Engineer: What is the target, and where does the binder sit?

Analyst: It is a DUF7344 domain-containing protein from Haloprofundus, possibly just one domain of it. The site is a largely acidic surface of helices and loop. All structures and binding outcomes here are computed, not measured.

Engineer: The target sequence is: MTQYSHKFALKRSRATELTATEYHRLHASKQRRTALDVLESRNPPVDLEELAAAIAARAEGMGTADDEAIDRIALRLHHAHLPMMADLGVIDYDPDVKSVEFCPRRSDSRTT

The starting antibody Fv is: VH: QVQLQQPGAELVKPGASVKLSCKASGYTFTDRSIHWVKQRPGHGLEWIGEIDLRKDEINYNEKIQKKATLTADKSSSTAFMQLSSLTSEDSAVYYCARSKSYKYLDVWGAGTTVTVSS VL: DILLTQSPAILSVSPGERVSFSCRASQSIGSRLHWYQQRTNGSPRLLIKYADILSSGIPSRFSGSGSGTDFTLSINSVESEDIANYYCQQHQQLPLTFGSGTKLEIK

Backbone model:
């Protein structure tokens, strides 16, 4: 088990540092809410396509997703959702590697 | 309909070389990687390498003796693997397979059976 | 290299039974573990990607679970067409590696 095994469950306490407006912006999109749920259930780092596939599978009733749906979701995550979530400090997104890391970065970089 | 077409069999002599082909159809060839996988009876599946046609990058399995040279012809949507200095240990089925940036292999060819007769 | 250990080597069950296939990684690979089916004289077919996401067109009786080092493929009611070898594969690092496989036999 990595040092981040309960990372997103503990991140709930850090997410409460968002202003009400920031919280509303974060949760206004169904895809962002689903992305947060997926990230909470997986061990970082989480690949962009892995996240997109998990979101697509949940939208289609668990367990399966076609490649075109995955590609569409990945594009929206890459260009819109993940940058916005990283700007809010909820995640750390590396757009070159296309992976999502534990956030906020300062809290996560102080490993035991 | 996505397909990777491979010839069924090649019979070669020890010490010779063979060039295996993998013709892609049904997708944009240059948007994916082509991987090569060896399967000997009793030895399972062994990754040889990949050619990333989007980036023009090649990655080989550095843990095995390099026998393979990977190339591609973008105009014919065909990937190639040349195997050199063949021995009986090179007798196997060789698959080509496709991936995106993330390396799970979603489409496989039918495989080419290479028999090195001594 | 990341070693994938599959157990058991052979599973022999009756039609309709639930079966599980084990794959264990020599180091943590997150969810970067994929499962393939290979029928006799066939090429491998992708069943599951990222540990638990069914590939398009794969029957819902197949499922996957696990993360880190321990992974499971399950068939909740085995059918005769499920006779095959099953392989896991990781993409956490190069070289890509496969498990040694588990052969499913039907009594």
């Amino acid at each position: 088990m990595t040092q981040y095994s309960h990372k997103f469950a503990l991140k709930r306490s850090r997410a409460t540092e968002l202003t009400a407006t920031e919280y509303h912006r974060l949760h206004a999109s169904k895809q962002r809410r689903t992305a947060l749920d997926v990230l909470e259930s997986r061990n970082p780092p989480v690949d962009l396509e892995e996240l997109a596939a998990a979101i697509a599978a949940r939208a289609e009733g668990m367990g399966t997703a076609d490649d075109e749906a995955i590609d569409r979701i990945a594009l929206r995550l890459h260009h819109a959702h993940l940058p916005m979530m990283a700007d809010l400090g909820v995640i750390d997104y590396d757009p070159d590697v296309k992976s999502v890391e534990f956030c906020p970065r300062r809290s996560d970089s102080r490993t035991t | 309909q996505v397909q990777l077409q491979q010839p069924g069999a090649e019979l070669v002599k020890p010490g010779a070389s063979v060039k295996l082909s993998c013709k892609a159809s049904g997708y944009t060839f240059t948007d994916r990687s082509i991987h090569w996988v060896k399967q000997r009876p009793g030895h399972g599946l062994e990754w040889i390498g990949e050619i990333d046609l989007r980036k023009d990058e090649i990655n080989y399995n550095e843990k095995i003796q390099k026998k393979a040279t990977l190339t591609a012809d973008k105009s014919s949507s065909t990937a190639f693997m040349q195997l050199s200095s063949l021995t009986s240990e090179d007798s196997a089925v060789y698959y080509c397979a496709r991936s995106k940036s993330y390396k799970y292999l979603d489409v496989w060819g039918a495989g080419t059976t290479v028999t090195v007769s001594s | 290299d990341i070693l994938l250990t599959q157990s058991p080597a052979i599973l022999s069950v009756s039609p309709g039974e639930r079966v599980s296939f084990s794959c264990r990684a020599s180091q943590s690979i997150g969810s970067r573990l994929h499962w393939y089916q290979q029928r006799t004289n066939g090429s491998p077919r992708l069943l599951i990607k990222y540990a638990d996401i069914l590939s398009s067109g794969i029957p819902s009786r197949f499922s996957g679970s696990g993360s880190g080092t321990d992974f499971t493929l399950s068939i909740n009611s085995v059918e005769s067409e499920d006779i095959a070898n099953y392989y896991c594969q990781q993409h956490q690092q190069l070289p890509l590696t496969f498990g040694s496989g588990t052969k499913l036999e039907i009594k």

Numbering runs sequentially along the heavy chain (HC), light chain (LC) and target. The best design so far is the parent sequence.

The first round tries LC R32->L, Y50->L and L54->Q. R32 forms a salt bridge with target D47, Y50 hydrogen-bonds to D47 and rests against D47 and E50, and L54 meets target G63 and T64. What happens?

Analyst: Predicted affinity falls sharply, and no reliable pose emerges. Leucine offers neither charge nor side-chain hydrogen bonds, so target D47 probably loses partners, though the swaps cannot be judged separately.

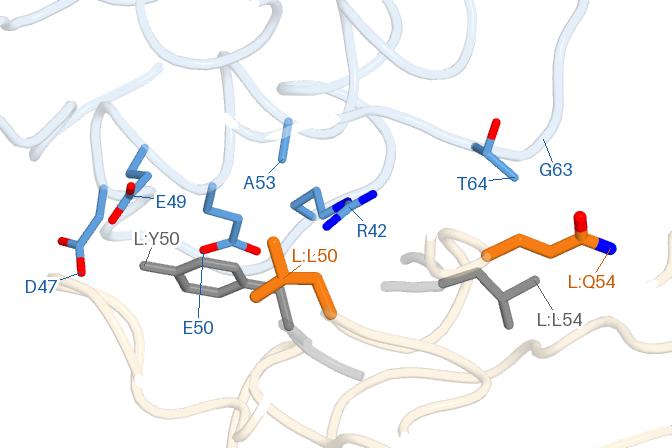
LC Y50->L and L54->Q near target D47, E50, G63 and T64, with old side chains gray, new ones orange and target residues blue. In every panel, a dashed line is a polar contact in that particular model; some don't hold up in repeat predictions, and the text doesn't count them.

Engineer: Next come HC Y102->H, LC S31->F and LC S55->D. Y102 lies against target D47 and E49, S31 grazes R42 and E50, and S55 grazes T64.

Analyst: There is a large fall in predicted affinity, with no dependable pose. Phenylalanine may crowd the interface, or aspartate may be repelled by the acidic surface.

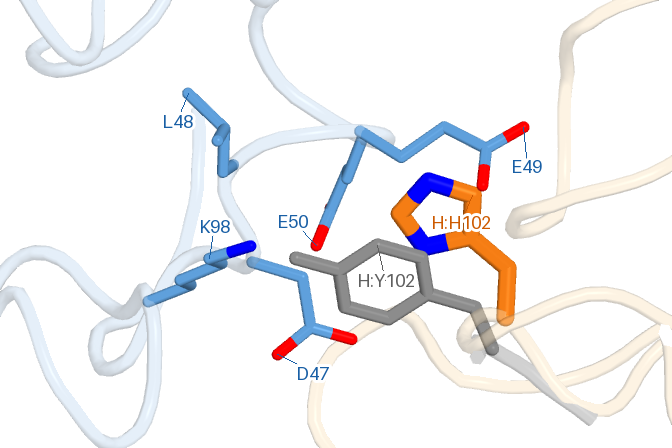
HC Y102->H beside target D47, E49 and E50.

Engineer: What about HC K100->H with LC I53->R? K100 pairs with target D71, and I53 sits on target A53 and A54.

Analyst: Predicted affinity falls steeply, and the binder's placement is uncertain. Histidine is mostly neutral, a weak stand-in for lysine, while arginine plausibly suits an alanine patch less than isoleucine does.

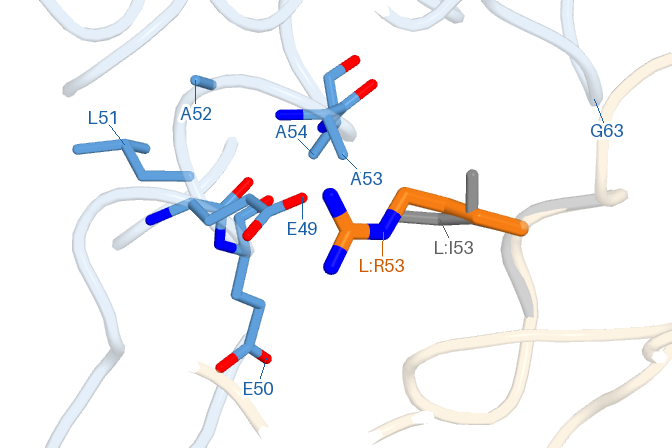
LC I53->R near target E50, A53 and A54.

Engineer: Now take HC Y102->W, LC Y50->R and LC L54->Y. Both tyrosines touch target D47, and L54 lies against T64.

Analyst: Predicted affinity falls a long way, leaving no trustworthy pose. Arginine matches the local charge but may not replace the packing of the LC Y50 ring. The larger aromatics could also interfere.

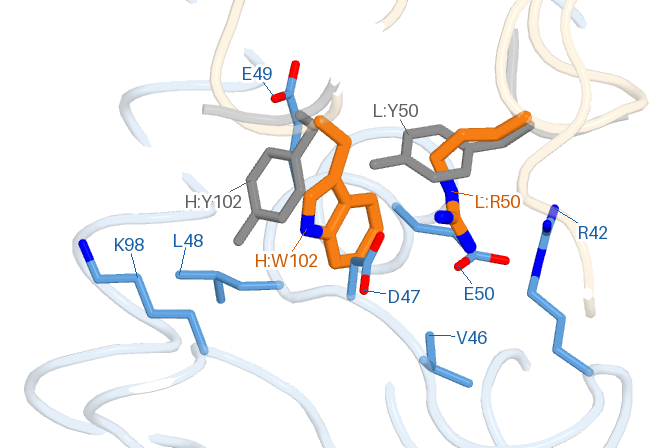
HC Y102->W and LC Y50->R around target D47, E49 and E50.

Engineer: And HC K100->Y, LC D52->N and LC S55->T? K100 and D52 form salt bridges with target D71 and R42 respectively, while S55 just reaches T64.

Analyst: The fall in predicted affinity is large, and no pose is convincing. Neutralizing both charged partners is a likely cause.

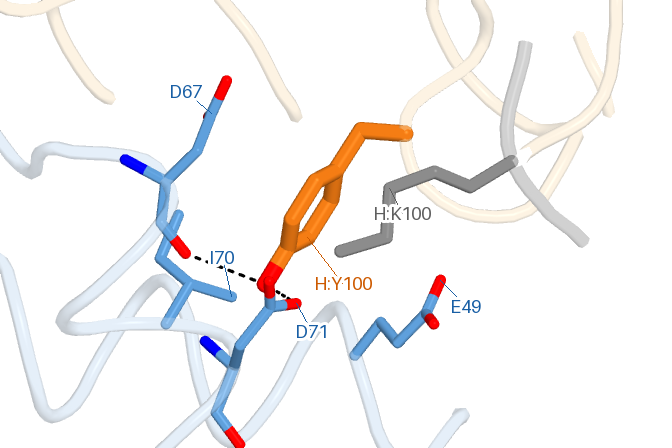
HC K100->Y near target E49, D67, I70 and D71.

Engineer: This round combines LC Y50->Q, I53->W and H91->Y. Y50 and H91 hydrogen-bond to target D47, and I53 covers A53 and A54.

Analyst: Predicted affinity falls heavily, without a clear pose. The bonding around target D47 may be disrupted, and tryptophan may be too bulky against the helix.

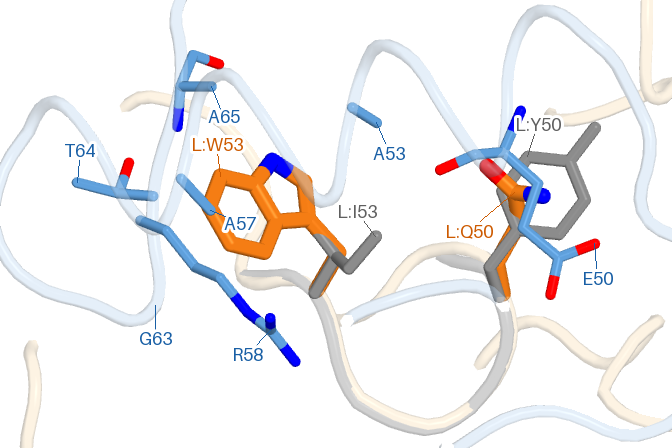
LC I53->W and Y50->Q near target E50, A53 and A57.

Engineer: How about HC K103->S with LC G30->V? Neither old residue makes lasting contact with the target.

Analyst: Predicted affinity rises, and both swaps enter the parent sequence. LC V30 rests against target N43, while HC S103 has no stable contact. HC R98 gains a salt bridge to target D67 as LC K49 loses its own, and LC Y50 now lies against target E49 as HC Y102 leaves it. Valine plausibly adds useful surface against the loop, but either swap could be responsible.

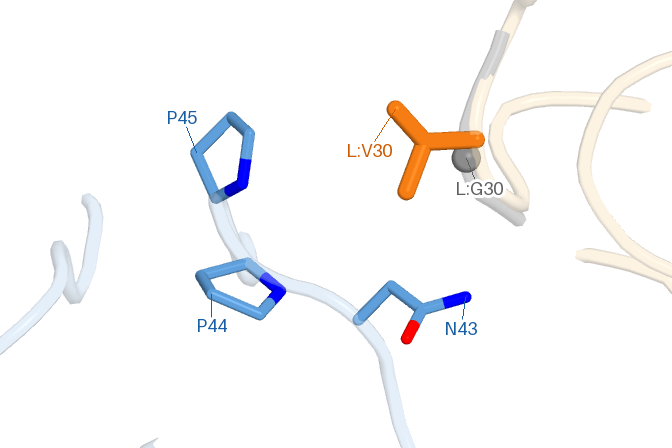
LC G30->V beside target N43, P44 and P45.

Engineer: From that parent sequence, try HC R32->Y and LC S55->D. HC R32 currently pairs with target D71, and S55 brushes T64.

Analyst: Predicted affinity falls sharply. The binder shifts, and neither new residue holds a contact. HC R98 loses its salt bridge to target D67, and HC K100 loses those to E49 and D71. Removing a positive charge while adding a negative one probably weakens attraction to this acidic face.

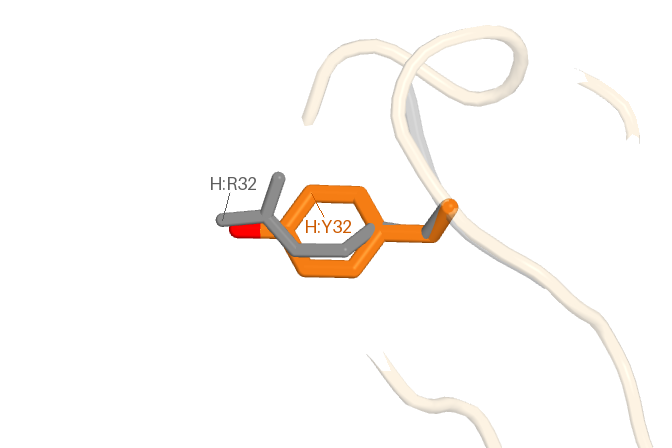
Close-up of the binder at HC R32->Y.

Engineer: Next are HC K100->R, HC Y102->S and LC S55->N. K100 bridges target E49 and D71, Y102 has no persistent contact now, and S55 skims T64.

Analyst: This brings a rise in predicted affinity, and all three swaps join the parent sequence. HC R100 forms salt bridges with target E49, D67 and D71, hydrogen-bonds to the D67 backbone and lies against E49 and I70. HC S102 and LC N55 make no stable contact. HC R32 also pairs with target D67, and LC Y50 gains a hydrogen bond to E49 while HC Y104 loses one. Arginine's broad guanidinium group can engage several carboxylates, a plausible explanation, although that swap is not isolated.

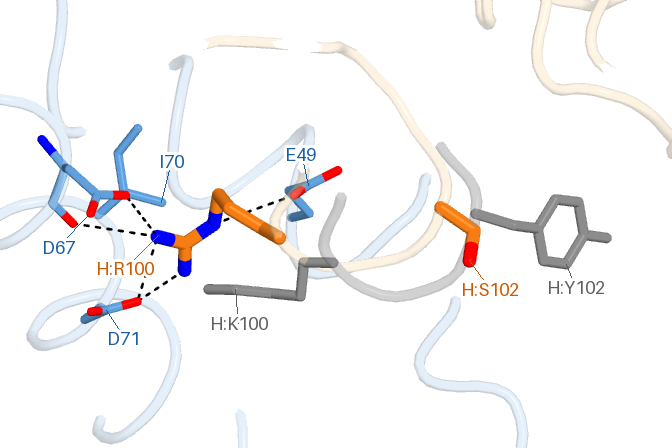
HC K100->R and Y102->S with target E49, D67, I70 and D71.

Engineer: What follows from LC I53->Y and N55->D? I53 still sits on target A53 and A54, and N55 has no regular partner.

Analyst: Predicted affinity falls substantially. LC Y53 touches target R42 and A54 but no longer A53, and LC Y53, S31 and the Y50 backbone all hydrogen-bond to R42. LC D55 makes no steady contact. These gains do not explain the fall. Poorer fit on the alanines or the added negative charge might.

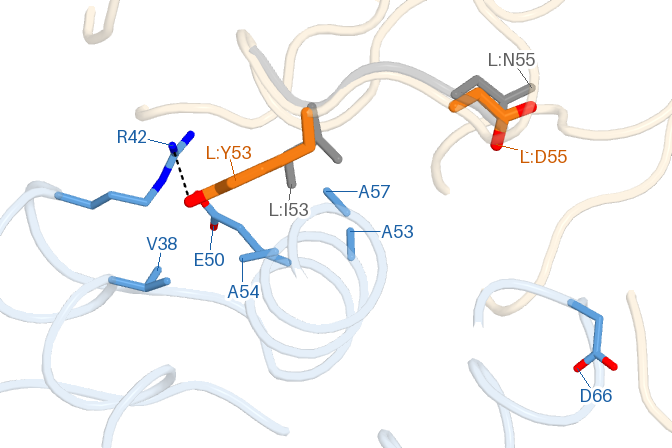
LC I53->Y and N55->D with target R42, A53, A54 and D66.

Engineer: Consider HC D106->N, LC V30->L and LC R32->W. D106 sits near the like-charged target D67, V30 touches N43, and LC R32 pairs with D47.

Analyst: Predicted affinity falls by a wide margin. HC N106 hydrogen-bonds to target D67, LC L30 moves onto P45, and LC W32 lies against D47 and hydrogen-bonds to E50. However, the salt bridge to D47 is gone, and HC R32 and R100 lose theirs to target D67. Those losses probably outweigh any relief from repulsion.

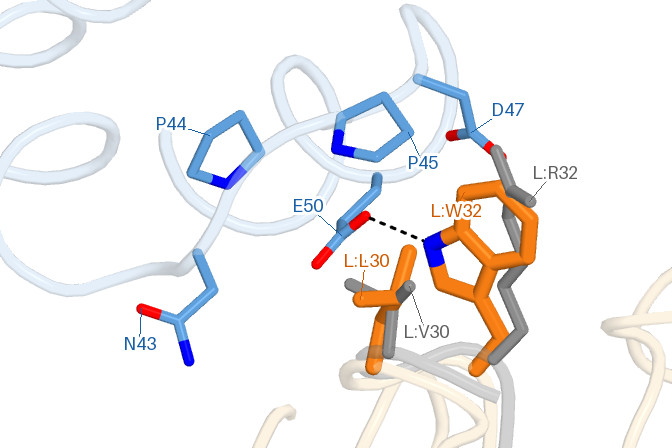
LC R32->W and V30->L beside target N43, P45, D47 and E50.

Engineer: What of LC K49->Y and Y50->G? K49 only grazes target A53 and I70. Y50 hydrogen-bonds to D47 and E49 and rests against both and E50.

Analyst: A steep fall in predicted affinity follows, with no reliable pose. Glycine removes the whole ring, likely leaving a gap, and the other swap removes a positive charge.

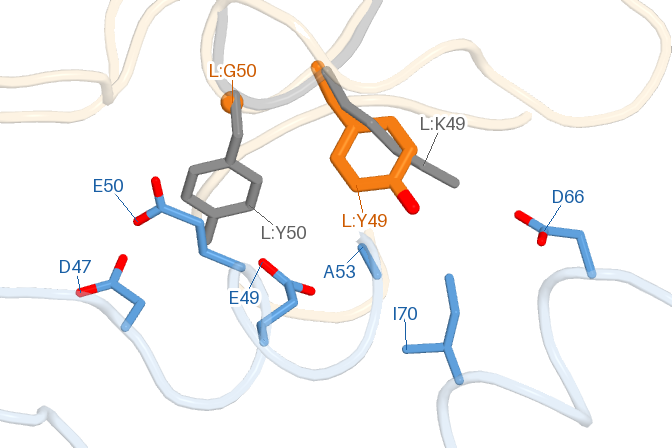
LC Y50->G and K49->Y near target D47, E49, E50, A53 and I70.

Engineer: Suppose we make HC S103->K and LC Y50->R. S103 now hydrogen-bonds to target E49, and Y50 spans D47, E49 and E50.

Analyst: Predicted affinity falls greatly, and the pose is unresolved. Extra positive charge is apparently not enough. The starting design docks with HC K103, so losing the tyrosine seems the likelier problem.

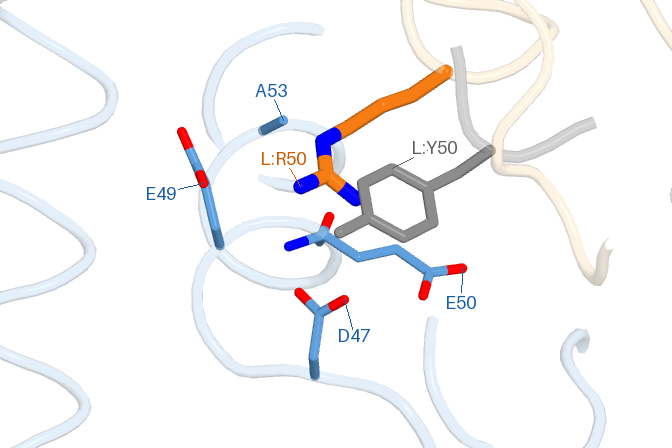
LC Y50->R with target D47, E49, E50 and A53.

Engineer: And LC Y50->M with S56->T? Y50 holds those same acidic residues, while S56 lightly touches target D66.

Analyst: The result is a large fall in predicted affinity. The binder shifts, LC M50 touches only target E50, and LC T56 has no firm contact. HC R32 and R100 lose their salt bridges to target D67. Methionine lacks tyrosine's ring and hydroxyl, which may help position the whole interface.

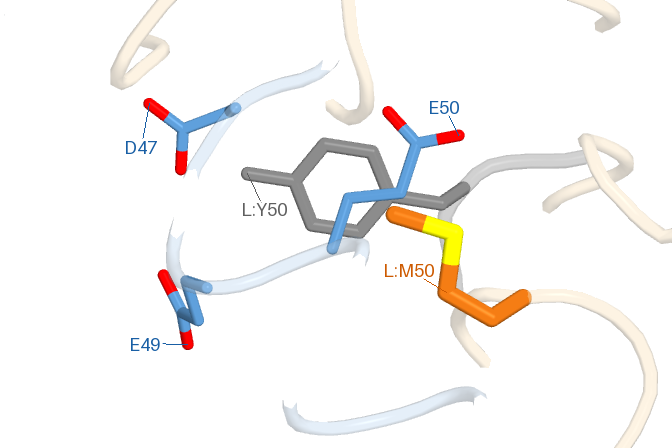
LC Y50->M with target D47, E49 and E50.

Engineer: Now come HC R100->Y and LC K49->N. R100 engages target E49, D67, I70 and D71, and K49 brushes A53 and I70.

Analyst: Predicted affinity falls far, and no credible pose appears. Both swaps remove positive charge, and tyrosine cannot reproduce the arginine's salt bridges, which probably matters most.

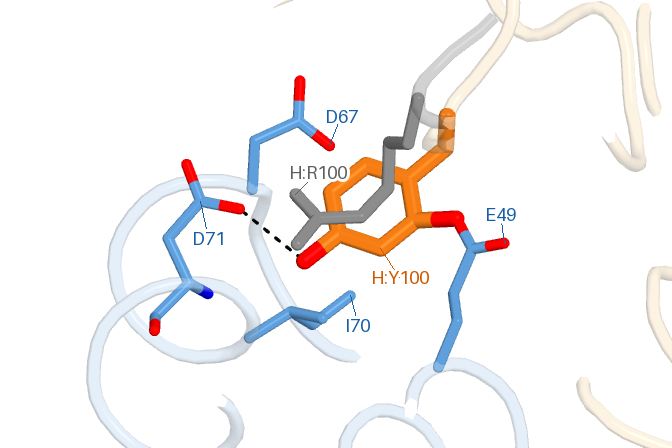
HC R100->Y near target E49, D67, I70 and D71.

Engineer: How do HC R100->E, HC Y104->W and LC R32->G fare? R100 binds that acidic cluster, Y104 leans on target E49, and LC R32 pairs with D47.

Analyst: Predicted affinity falls drastically, with placement uncertain. Glutamate would face like charges, and glycine leaves target D47 without its arginine. The tryptophan's share cannot be separated.

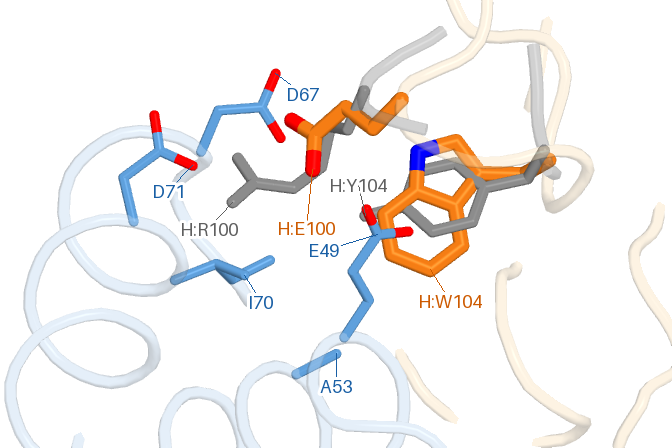
HC R100->E and Y104->W near target E49, D67 and D71.

Engineer: What about LC S31->Y and D52->R? S31 hydrogen-bonds to target E50, and D52 forms a salt bridge with target R42.

Analyst: Predicted affinity falls markedly, with no dependable pose. Arginine probably repels target R42, and tyrosine may not fit where serine does.

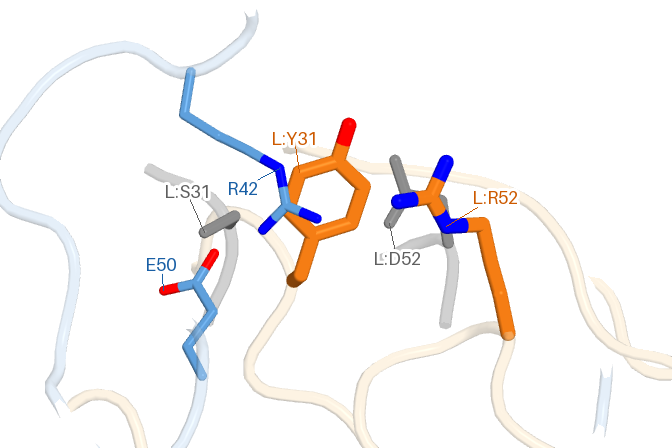
LC S31->Y and D52->R beside target R42 and E50.

Engineer: Which design is best overall?

Analyst: It carries HC K100->R, Y102->S and K103->S, plus LC G30->V and S55->N. Its predicted affinity is far above the start, and its modelled interface is confident. The sequence is: VH: QVQLQQPGAELVKPGASVKLSCKASGYTFTDRSIHWVKQRPGHGLEWIGEIDLRKDEINYNEKIQKKATLTADKSSSTAFMQLSSLTSEDSAVYYCARSRSSSYLDVWGAGTTVTVSS VL: DILLTQSPAILSVSPGERVSFSCRASQSIVSRLHWYQQRTNGSPRLLIKYADILNSGIPSRFSGSGSGTDFTLSINSVESEDIANYYCQQHQQLPLTFGSGTKLEIK

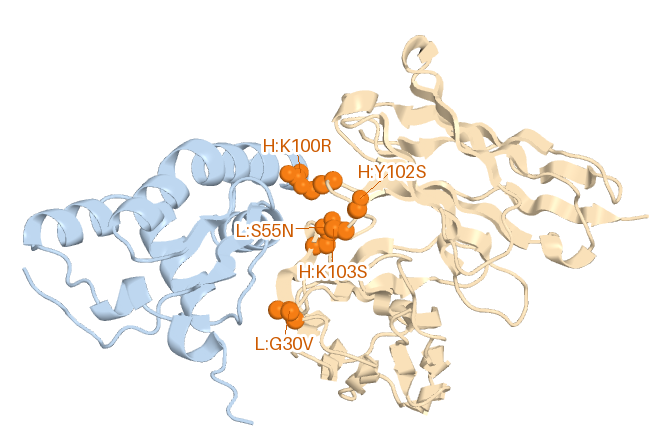
The final complex, with the target pale blue, the binder pale orange and side chains that differ from the start as orange spheres.

Engineer: So what does this target want from a binder?

Analyst: The predictions favor well-placed positive charge, with the caution that every round changes several residues together. HC R32, R98 and R100 meet target D67, with HC R32 and R100 also reaching D71. Target E49 takes HC R100, hydrogen bonds from HC S101 and S103, and packing from HC Y104. Target D47 takes LC R32 and H91. LC position 50 favors tyrosine, which offers both packing and hydrogen bonds across target D47, E49 and E50.

Around that core, the predictions favor LC D52 opposite target R42, serine at LC 31 beside E50, and modest hydrophobic side chains at LC 30 against N43 and LC 53 against A53 and A54. They disfavor designs that replace LC Y50, remove the salt-bridging charges, put bulky groups at LC 31 or 53, or add aspartate at LC 55.